Nanobody mutations against a bacteriophage CI repressor N-terminal domain

Target, a bacteriophage CI repressor N-terminal domain-containing protein from Arcobacteraceae (possibly one domain of it): MMINKFNEFISKFKFITHLNTDIDVARELKIDNSTFATMKRNDRIPYEQVINYCKDKCIDLNWIINIKNN

Starting nanobody: EVQLVESGGGLVQPGGSLRLSCAASGRISSSGNMGWYRQAPGKGRELVAGIRLSDGSTGYADSVKGRFTISRDNAKNTLYLQMNSLRPEDTAVYYCAFLDIPRVGGIIRLDFYWGQGTLVTVSS

Predicted structure:
């Protein structure tokens, strides 16, 4: 059984920002594509970059802290 | 208070089509997004298609692009997902979602609303 914490993060982030591709998300978060792909493969959320993004945009952070490990 | 009710799920053979509907009640502001998520057995929920309510622009997951079409009837407060060329991999519970994005003071709030889901089974 695969752990899909990254998939829940990326789906919510795309829904929030209306971005459609992983490449666009990586660009928006200022993470290079190879690093972002590695994070996805390892089920690792880029919390620092997402938190900084939301702080810069004045977006409520509750959605990111509520993503649960499976 | 927003409520979302999905319908249109069922059993369909590979290559077939289904149209899902989501009846929304309550205040649906133009500042938000609507979309369809799905959850296959043993997996997390993934965004399948989204529509920005302010301008109607749409987006799709790579796995469904070209096969699925999201649309909205503003007069009836109803969101649709037309699913064509269905594959066994599309088998999942499909959820309608609304994200309300109000600005309250200097903060952009995120209010997520979910339906209870409708099951789509693609099997021969």
């Amino acid at each position: 059984m695969m752990i899909n914490k990254f998939n829940e993060f990326i789906s919510k982030f795309k829904f929030i920002t209306h971005l459609n591709t992983d490449i666009d998300v990586a660009r928006e978060l200022k993470i290079d594509n190879s690093t972002f792909a590695t994070m996805k493969r390892n089920d690792r959320i880029p919390y620092e970059q997402v938190i900084n993004y939301c702080k810069d945009k004045c977006i409520d952070l509750n959605w990111i802290i509520n993503i649960k490990n499976n | 208070e927003v409520q979302l009710v999905e319908s249109g799920g069922g059993l369909v053979q590979p290559g077939g089509s289904l149209r899902l509907s989501c009846a929304a009640s309550g205040r649906i502001s133009s500042s938000g997004n609507m979309g369809w998520y799905r959850q296959a057995p043993g997996k997390g929920r993934e965004l399948v298609a989204g529509i920005r309510l302010s301008d109607g622009s749409t987006g799709y997951a790579d796995s469904v692009k070209g096969r699925f079409t999201i649309s909205r009837d503003n007069a009836k407060n109803t969101l649709y997902l037309q699913m064509n060329s269905l594959r066994p991999e599309d088998t999942a519970v499909y959820y309608c979602a609304f994200l309300d994005i109000p600005r309250v003071g200097g903060i952009i709030r995120l209010d997520f609303y979910w339906g209870q889901g409708t099951l789509v089974t693609v099997s021969s």

The site comprised target helix residues E8, S11, K12, K14, F15, I16, K57 and W63, and loop residues H18 to T21, C58 to D60, N69 and N70. Numbering is sequential along each chain and follows no antibody scheme. All structures and binding outcomes here come from prediction, and none was measured.

At the start, nanobody residues N33, Y37, L47, A97, L99 and F112 surrounded target F15. CDR2 met target H18, while CDR3 covered target I16, I59 and W63. Each round mutated the parent, the best design up to that point.

Round 1 combined R109K and F112L in CDR3, and predicted affinity decreased sharply. R109 had only grazed target D60, whereas F112 had rested against target F15, I16 and W63. The variant could not be placed reliably, so its new contacts were unknown. Losing a broad aromatic face may have mattered, but the two mutations were not separated here.

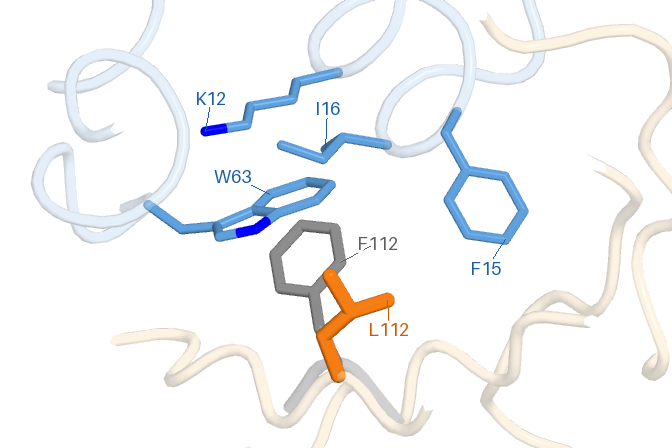
F112L beside target K12, F15, I16 and W63, with the old side chain gray, the new one orange and target residues blue. Each close-up shows one of several predicted models, with close polar atoms joined by dashes; the text counts only contacts that most of the models share.

Round 2 tested R109K alone, which was strongly disfavored by the calculation. Lysine kept the positive charge, yet no dependable binding geometry emerged. The arginine's marginal contact with target D60 did not explain so large a loss.

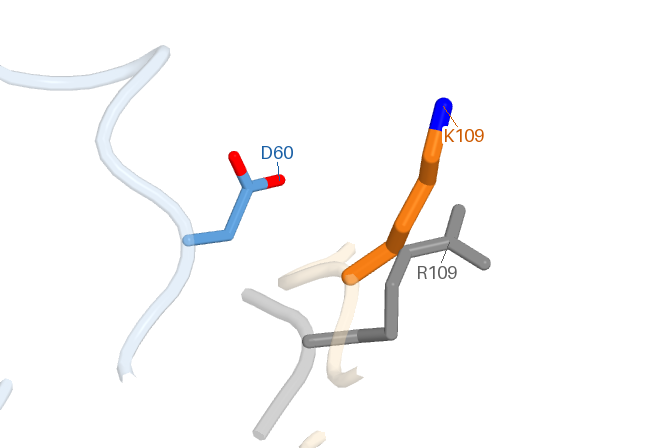
R109K near target D60, with the variant laid onto the parent's pose.

In round 3, S57R in CDR2 was predicted to impair binding severely. The serine had hydrogen-bonded to target H18 through both its backbone and its hydroxyl. With arginine the complex became uncertain, perhaps because a long, charged side chain could not reproduce that short-range pairing.

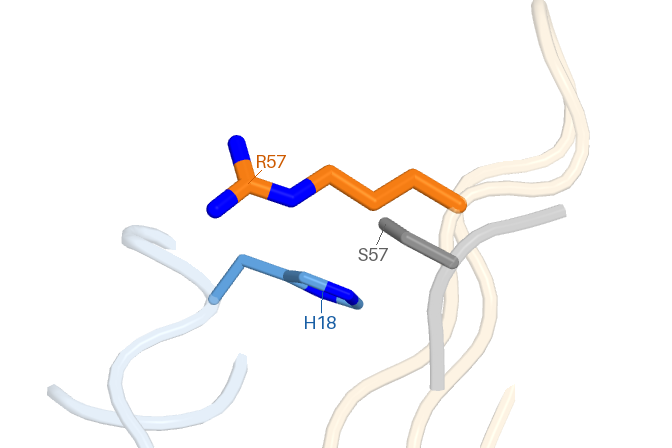
S57R next to target H18.

Round 4 paired I51L in CDR2 with L99I in CDR3 and was far inferior by the score. I51 had lain at the fringe of target H18, and L99 against target F15 and I16. Both swaps merely moved a branch point, but the nanobody no longer docked convincingly. Either could have been responsible.

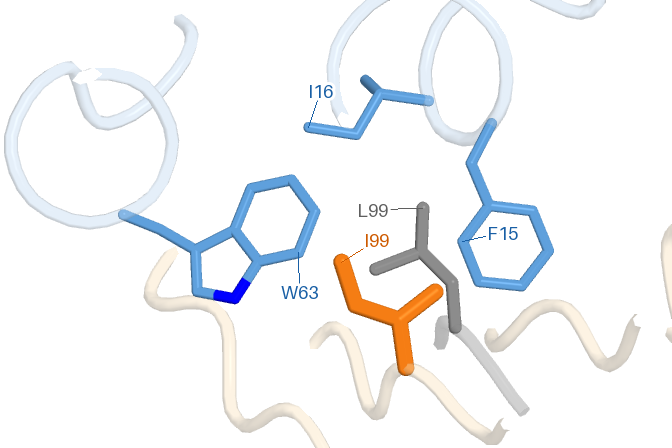
L99I with target F15, I16 and W63.

Round 5 introduced S57Q and F112M, which together were predicted to diminish binding. Q57 kept the backbone hydrogen bond to target H18 but replaced the side-chain bond with simple packing. M112 still touched target F15 and W63 but lost I16. Each change gave up an interaction, and either loss could have contributed.

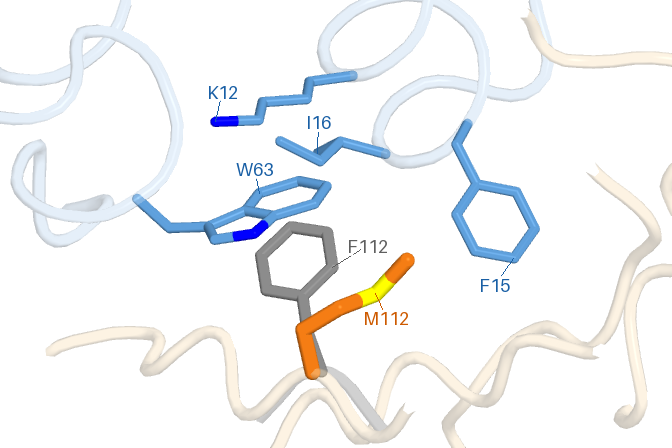
F112M among target K12, F15, I16 and W63.

With L99P in round 6, predicted affinity fell steeply. The leucine had covered target F15 and I16, and the proline variant had no trustworthy placement. Proline has less reach, lacks a backbone NH and restricts the chain, so it may have disturbed both the packing and the base of CDR3.

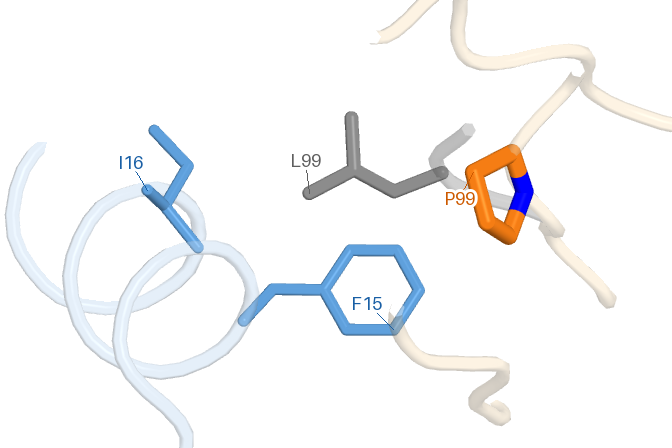
L99P near target F15 and I16, with the variant superposed on the parent's pose.

Round 7 brought together L99M and I108Y in CDR3, a pair heavily disfavored by the calculation. L99 had contacted target F15 and I16. I108 had leaned on target I59 while forming backbone-to-backbone hydrogen bonds with target C58 and D60. The new complex was too uncertain to show which set of contacts had suffered.

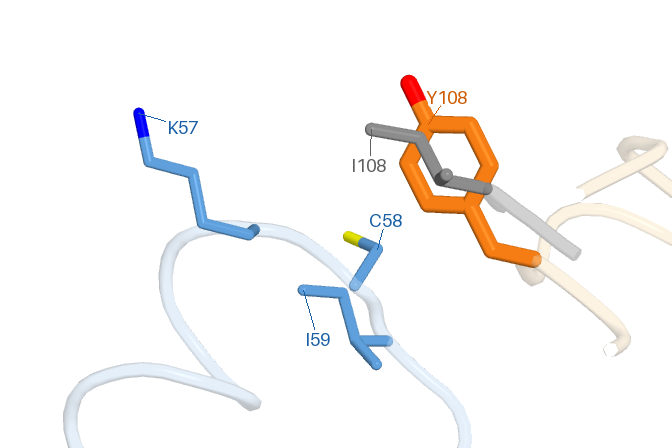
I108Y beside target K57, C58 and I59.

Round 8 combined I107L and I108Y in CDR3 and was predicted to boost binding. I107 had only brushed target C58 and D60, but L107 settled against C58. Y108 preserved both backbone hydrogen bonds and the I59 contact, and also packed against C58. Nanobody F112 picked up target K12. Fuller coverage of this target loop plausibly explained the gain, though neither mutation could claim it alone. The tolerance of tyrosine here cast suspicion on L99M in round 7. This double mutant became the parent.

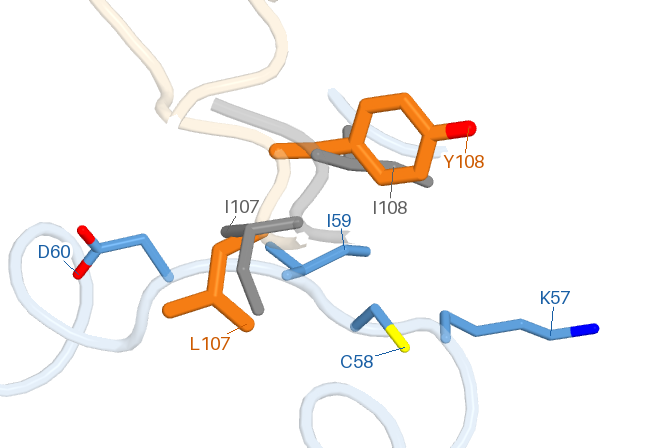
I107L and I108Y along target K57, C58, I59 and D60.

In round 9, I51L with the CDR3 mutation L110I was predicted to diminish binding greatly. I51 had been peripheral to target H18, while L110 had bridged target I16, I59 and W63. No credible arrangement was found for the variant. The richer contacts made position 110 a suspect, without clearing I51L.

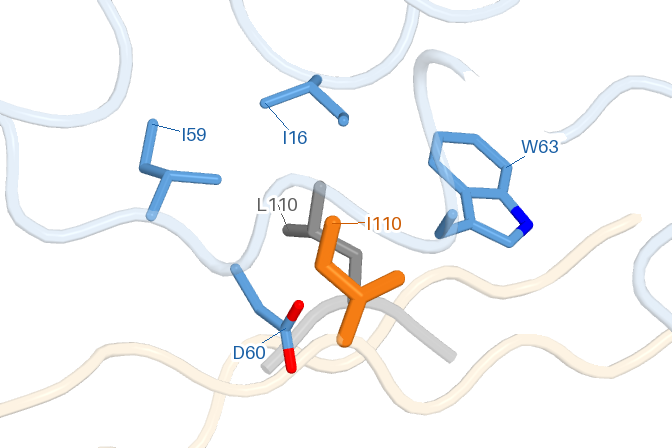
L110I with target I16, I59, D60 and W63.

Round 10 joined R109K to L110I, and the result was much inferior by the score. The parent's light touch on target D60 and its packing on target I16, I59 and W63 gave way to an unresolved interface. R109K had already been costly in the starting design, so this said little about isoleucine.

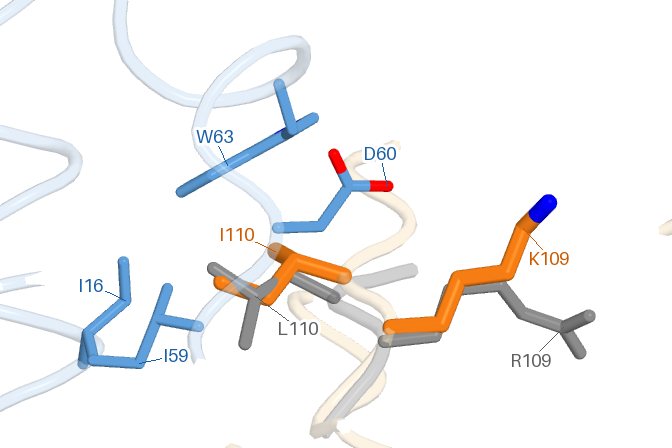
R109K and L110I near target I16, I59, D60 and W63.

L99A and R109K followed in round 11, and predicted affinity decreased markedly. Alanine removed most of the side chain that had met target F15 and I16, and lysine again replaced the arginine near target D60. With the docking in doubt, their effects could not be disentangled.

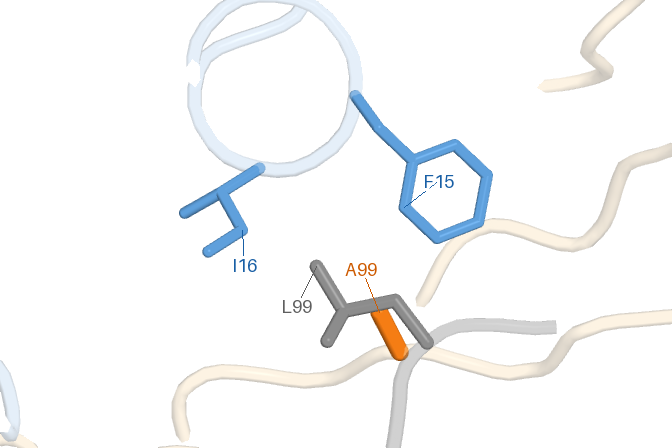
L99A facing target F15 and I16.

Round 12 isolated L110I, which was predicted to impair binding badly and left the nanobody's position unsettled. Isoleucine is as large and hydrophobic as leucine but branches closer to the backbone. The patch formed by target I16, I59 and W63 therefore seemed sensitive to shape, although an effect on the CDR3 backbone was also possible.

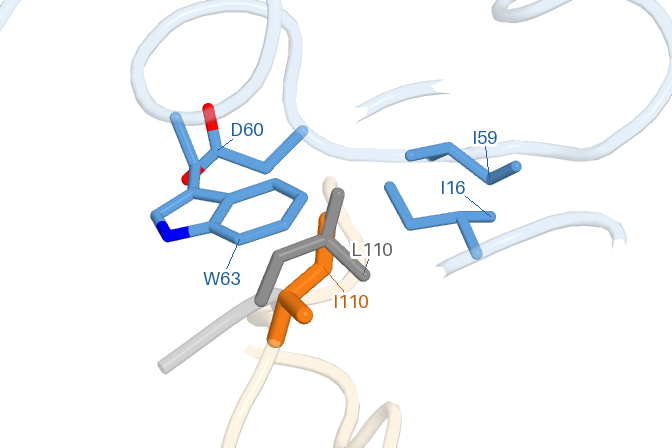
L110I against target I16, I59, D60 and W63.

Round 13 tried L99A by itself, and the calculation disfavored it by a wide margin. No reliable complex was obtained, and a methyl group probably could not cover target F15 and I16 as leucine had. Together with the proline, isoleucine and methionine variants, this suggested a need for leucine's particular shape, though the latter two had come with other mutations.

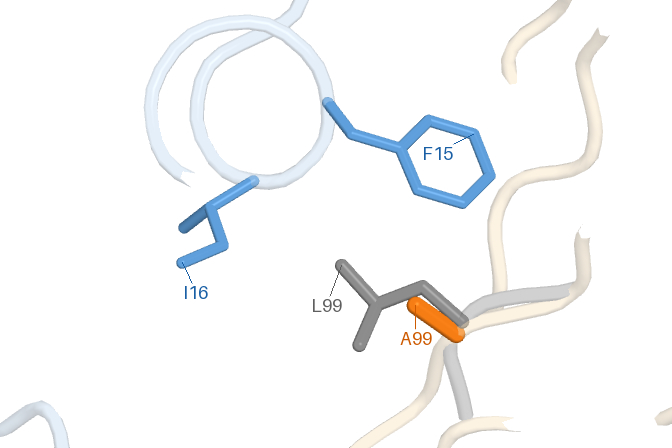
L99A near target F15 and I16, with the variant overlaid on the parent's pose.

Round 14 made R52T in CDR2 and A97I at the base of CDR3, and predicted affinity dropped substantially. R52 had lain against target H18 and A97 against target F15, but the variant's contacts could not be established. Threonine may have been too short, or isoleucine too bulky for the crowded space around F15.

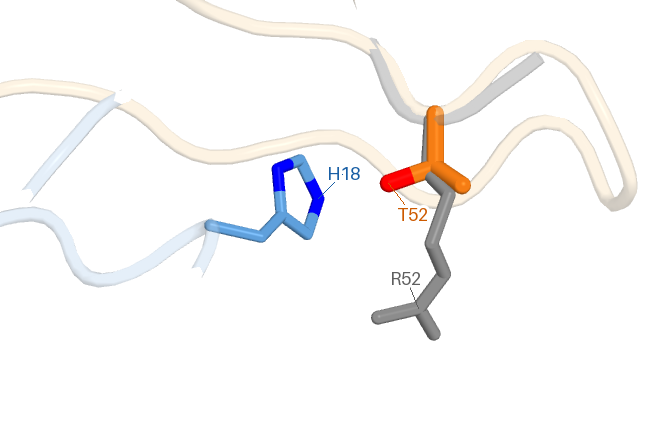
R52T near target H18, with the variant placed on the parent's pose.

In round 15, F112L alone proved far inferior by the score. In this parent the phenylalanine had touched target K12, F15 and I16, whereas the leucine variant lacked a convincing binding mode. As with the methionine in round 5, the result was consistent with a preference for a broad aromatic ring against this helix.

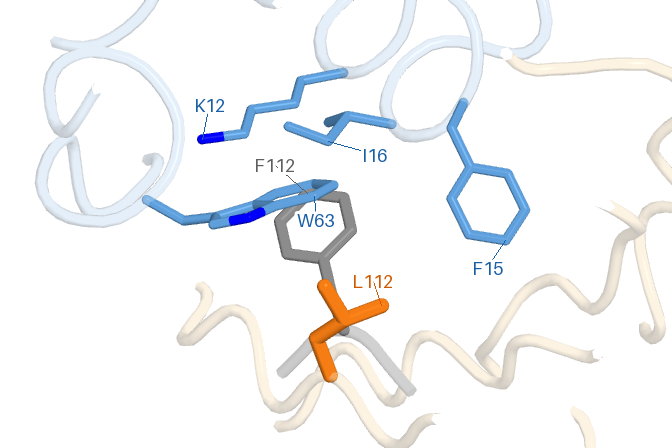
F112L beside target K12, F15, I16 and W63.

Round 16 combined R52G and L110F, which were predicted to impair binding severely. Glycine removed the side chain that had contacted target H18, and phenylalanine put a rigid ring where leucine had met target I16, I59 and W63. Lost packing or crowding could each have been the cause, but the structure was too uncertain to decide.

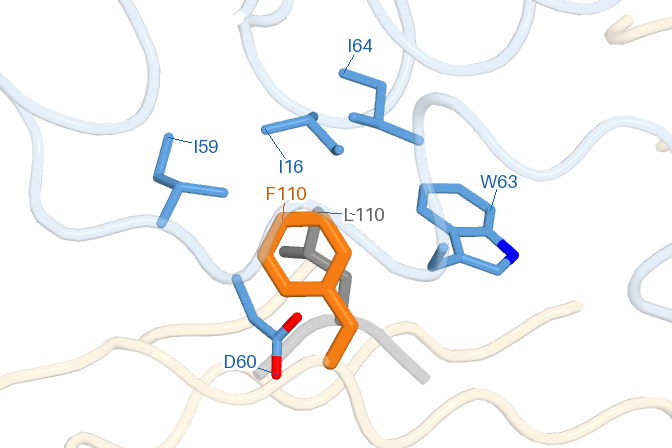
L110F among target I16, I59, D60, W63 and I64.

Round 17 introduced G59L in CDR2, and predicted affinity increased. The glycine had scarcely reached target H18 and N20, and the leucine packed against both. It apparently filled vacant space at the edge of the interface, where even polar residues offer surfaces that a hydrophobic side chain can cover. G59L was carried forward with I107L and I108Y.

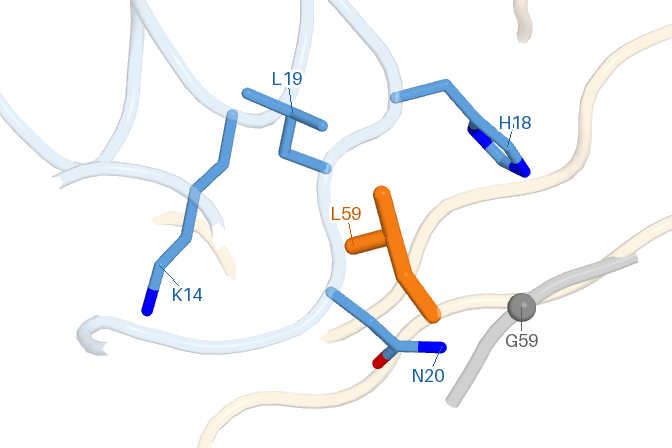
G59L next to target K14, H18, L19 and N20.

Round 18 tested L110I on this new parent, and it was predicted to diminish binding, though less drastically than before. I110 retained target I16, I59 and W63 and added a backbone hydrogen bond to target N62. Nanobody Y37 gained packing on target S11, and nanobody R45 formed a salt bridge with target E8. However, R45 also approached the like-charged target K12, and nanobody L59 lost target N20. These shifts suggested a slightly altered seating whose costs outweighed its new contacts, so the parent was kept.

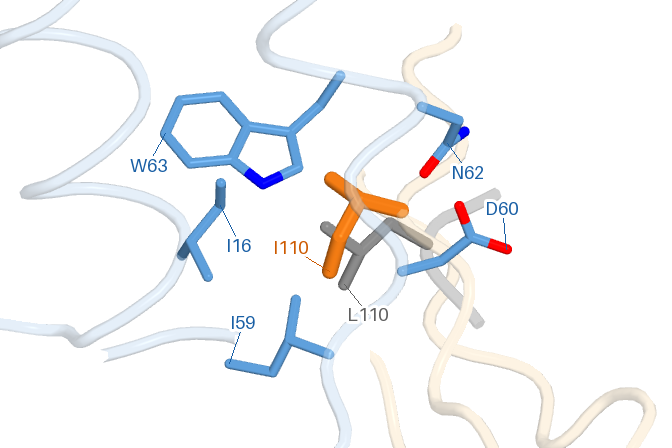
L110I with target I16, I59, D60, N62 and W63.

The best design came from round 17 and carried G59L, I107L and I108Y. It was far superior to the starting nanobody by the score, with moderate confidence in its predicted interface.

Final sequence: EVQLVESGGGLVQPGGSLRLSCAASGRISSSGNMGWYRQAPGKGRELVAGIRLSDGSTLYADSVKGRFTISRDNAKNTLYLQMNSLRPEDTAVYYCAFLDIPRVGGLYRLDFYWGQGTLVTVSS

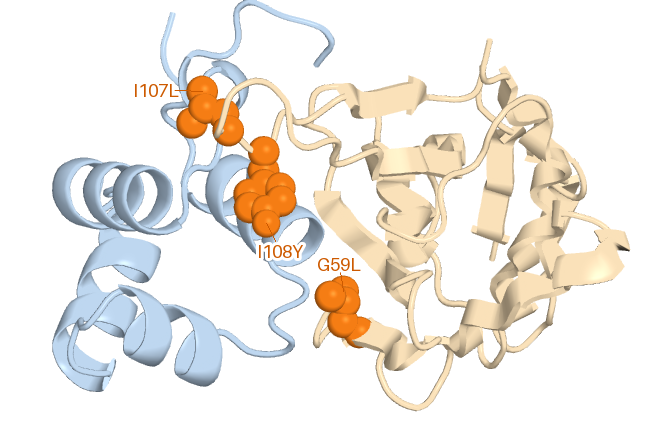
The whole final complex, with the target pale blue, the nanobody pale orange and side chains that differ from the start as orange spheres.

For this target, the predictions favored a closely fitted hydrophobic core over F15, I16, I59 and W63. The nanobody supplied it with leucines at 99 and 110 and phenylalanine at 112, supported around target F15 by N33, Y37, L47 and the small A97. At target H18, the preferred design kept a short hydrogen-bonding serine at nanobody position 57 and the long R52 alongside.

The predicted gains came from added packing at the edges: nanobody L59 over target H18 and N20, and the L107 and Y108 pair over target C58, with the backbone hydrogen bonds to target C58 and D60 intact. The calculations argued against shrinking or rebranching the core side chains, lengthening nanobody residue 57, or replacing nanobody R109 with lysine, however conservative such a swap might look.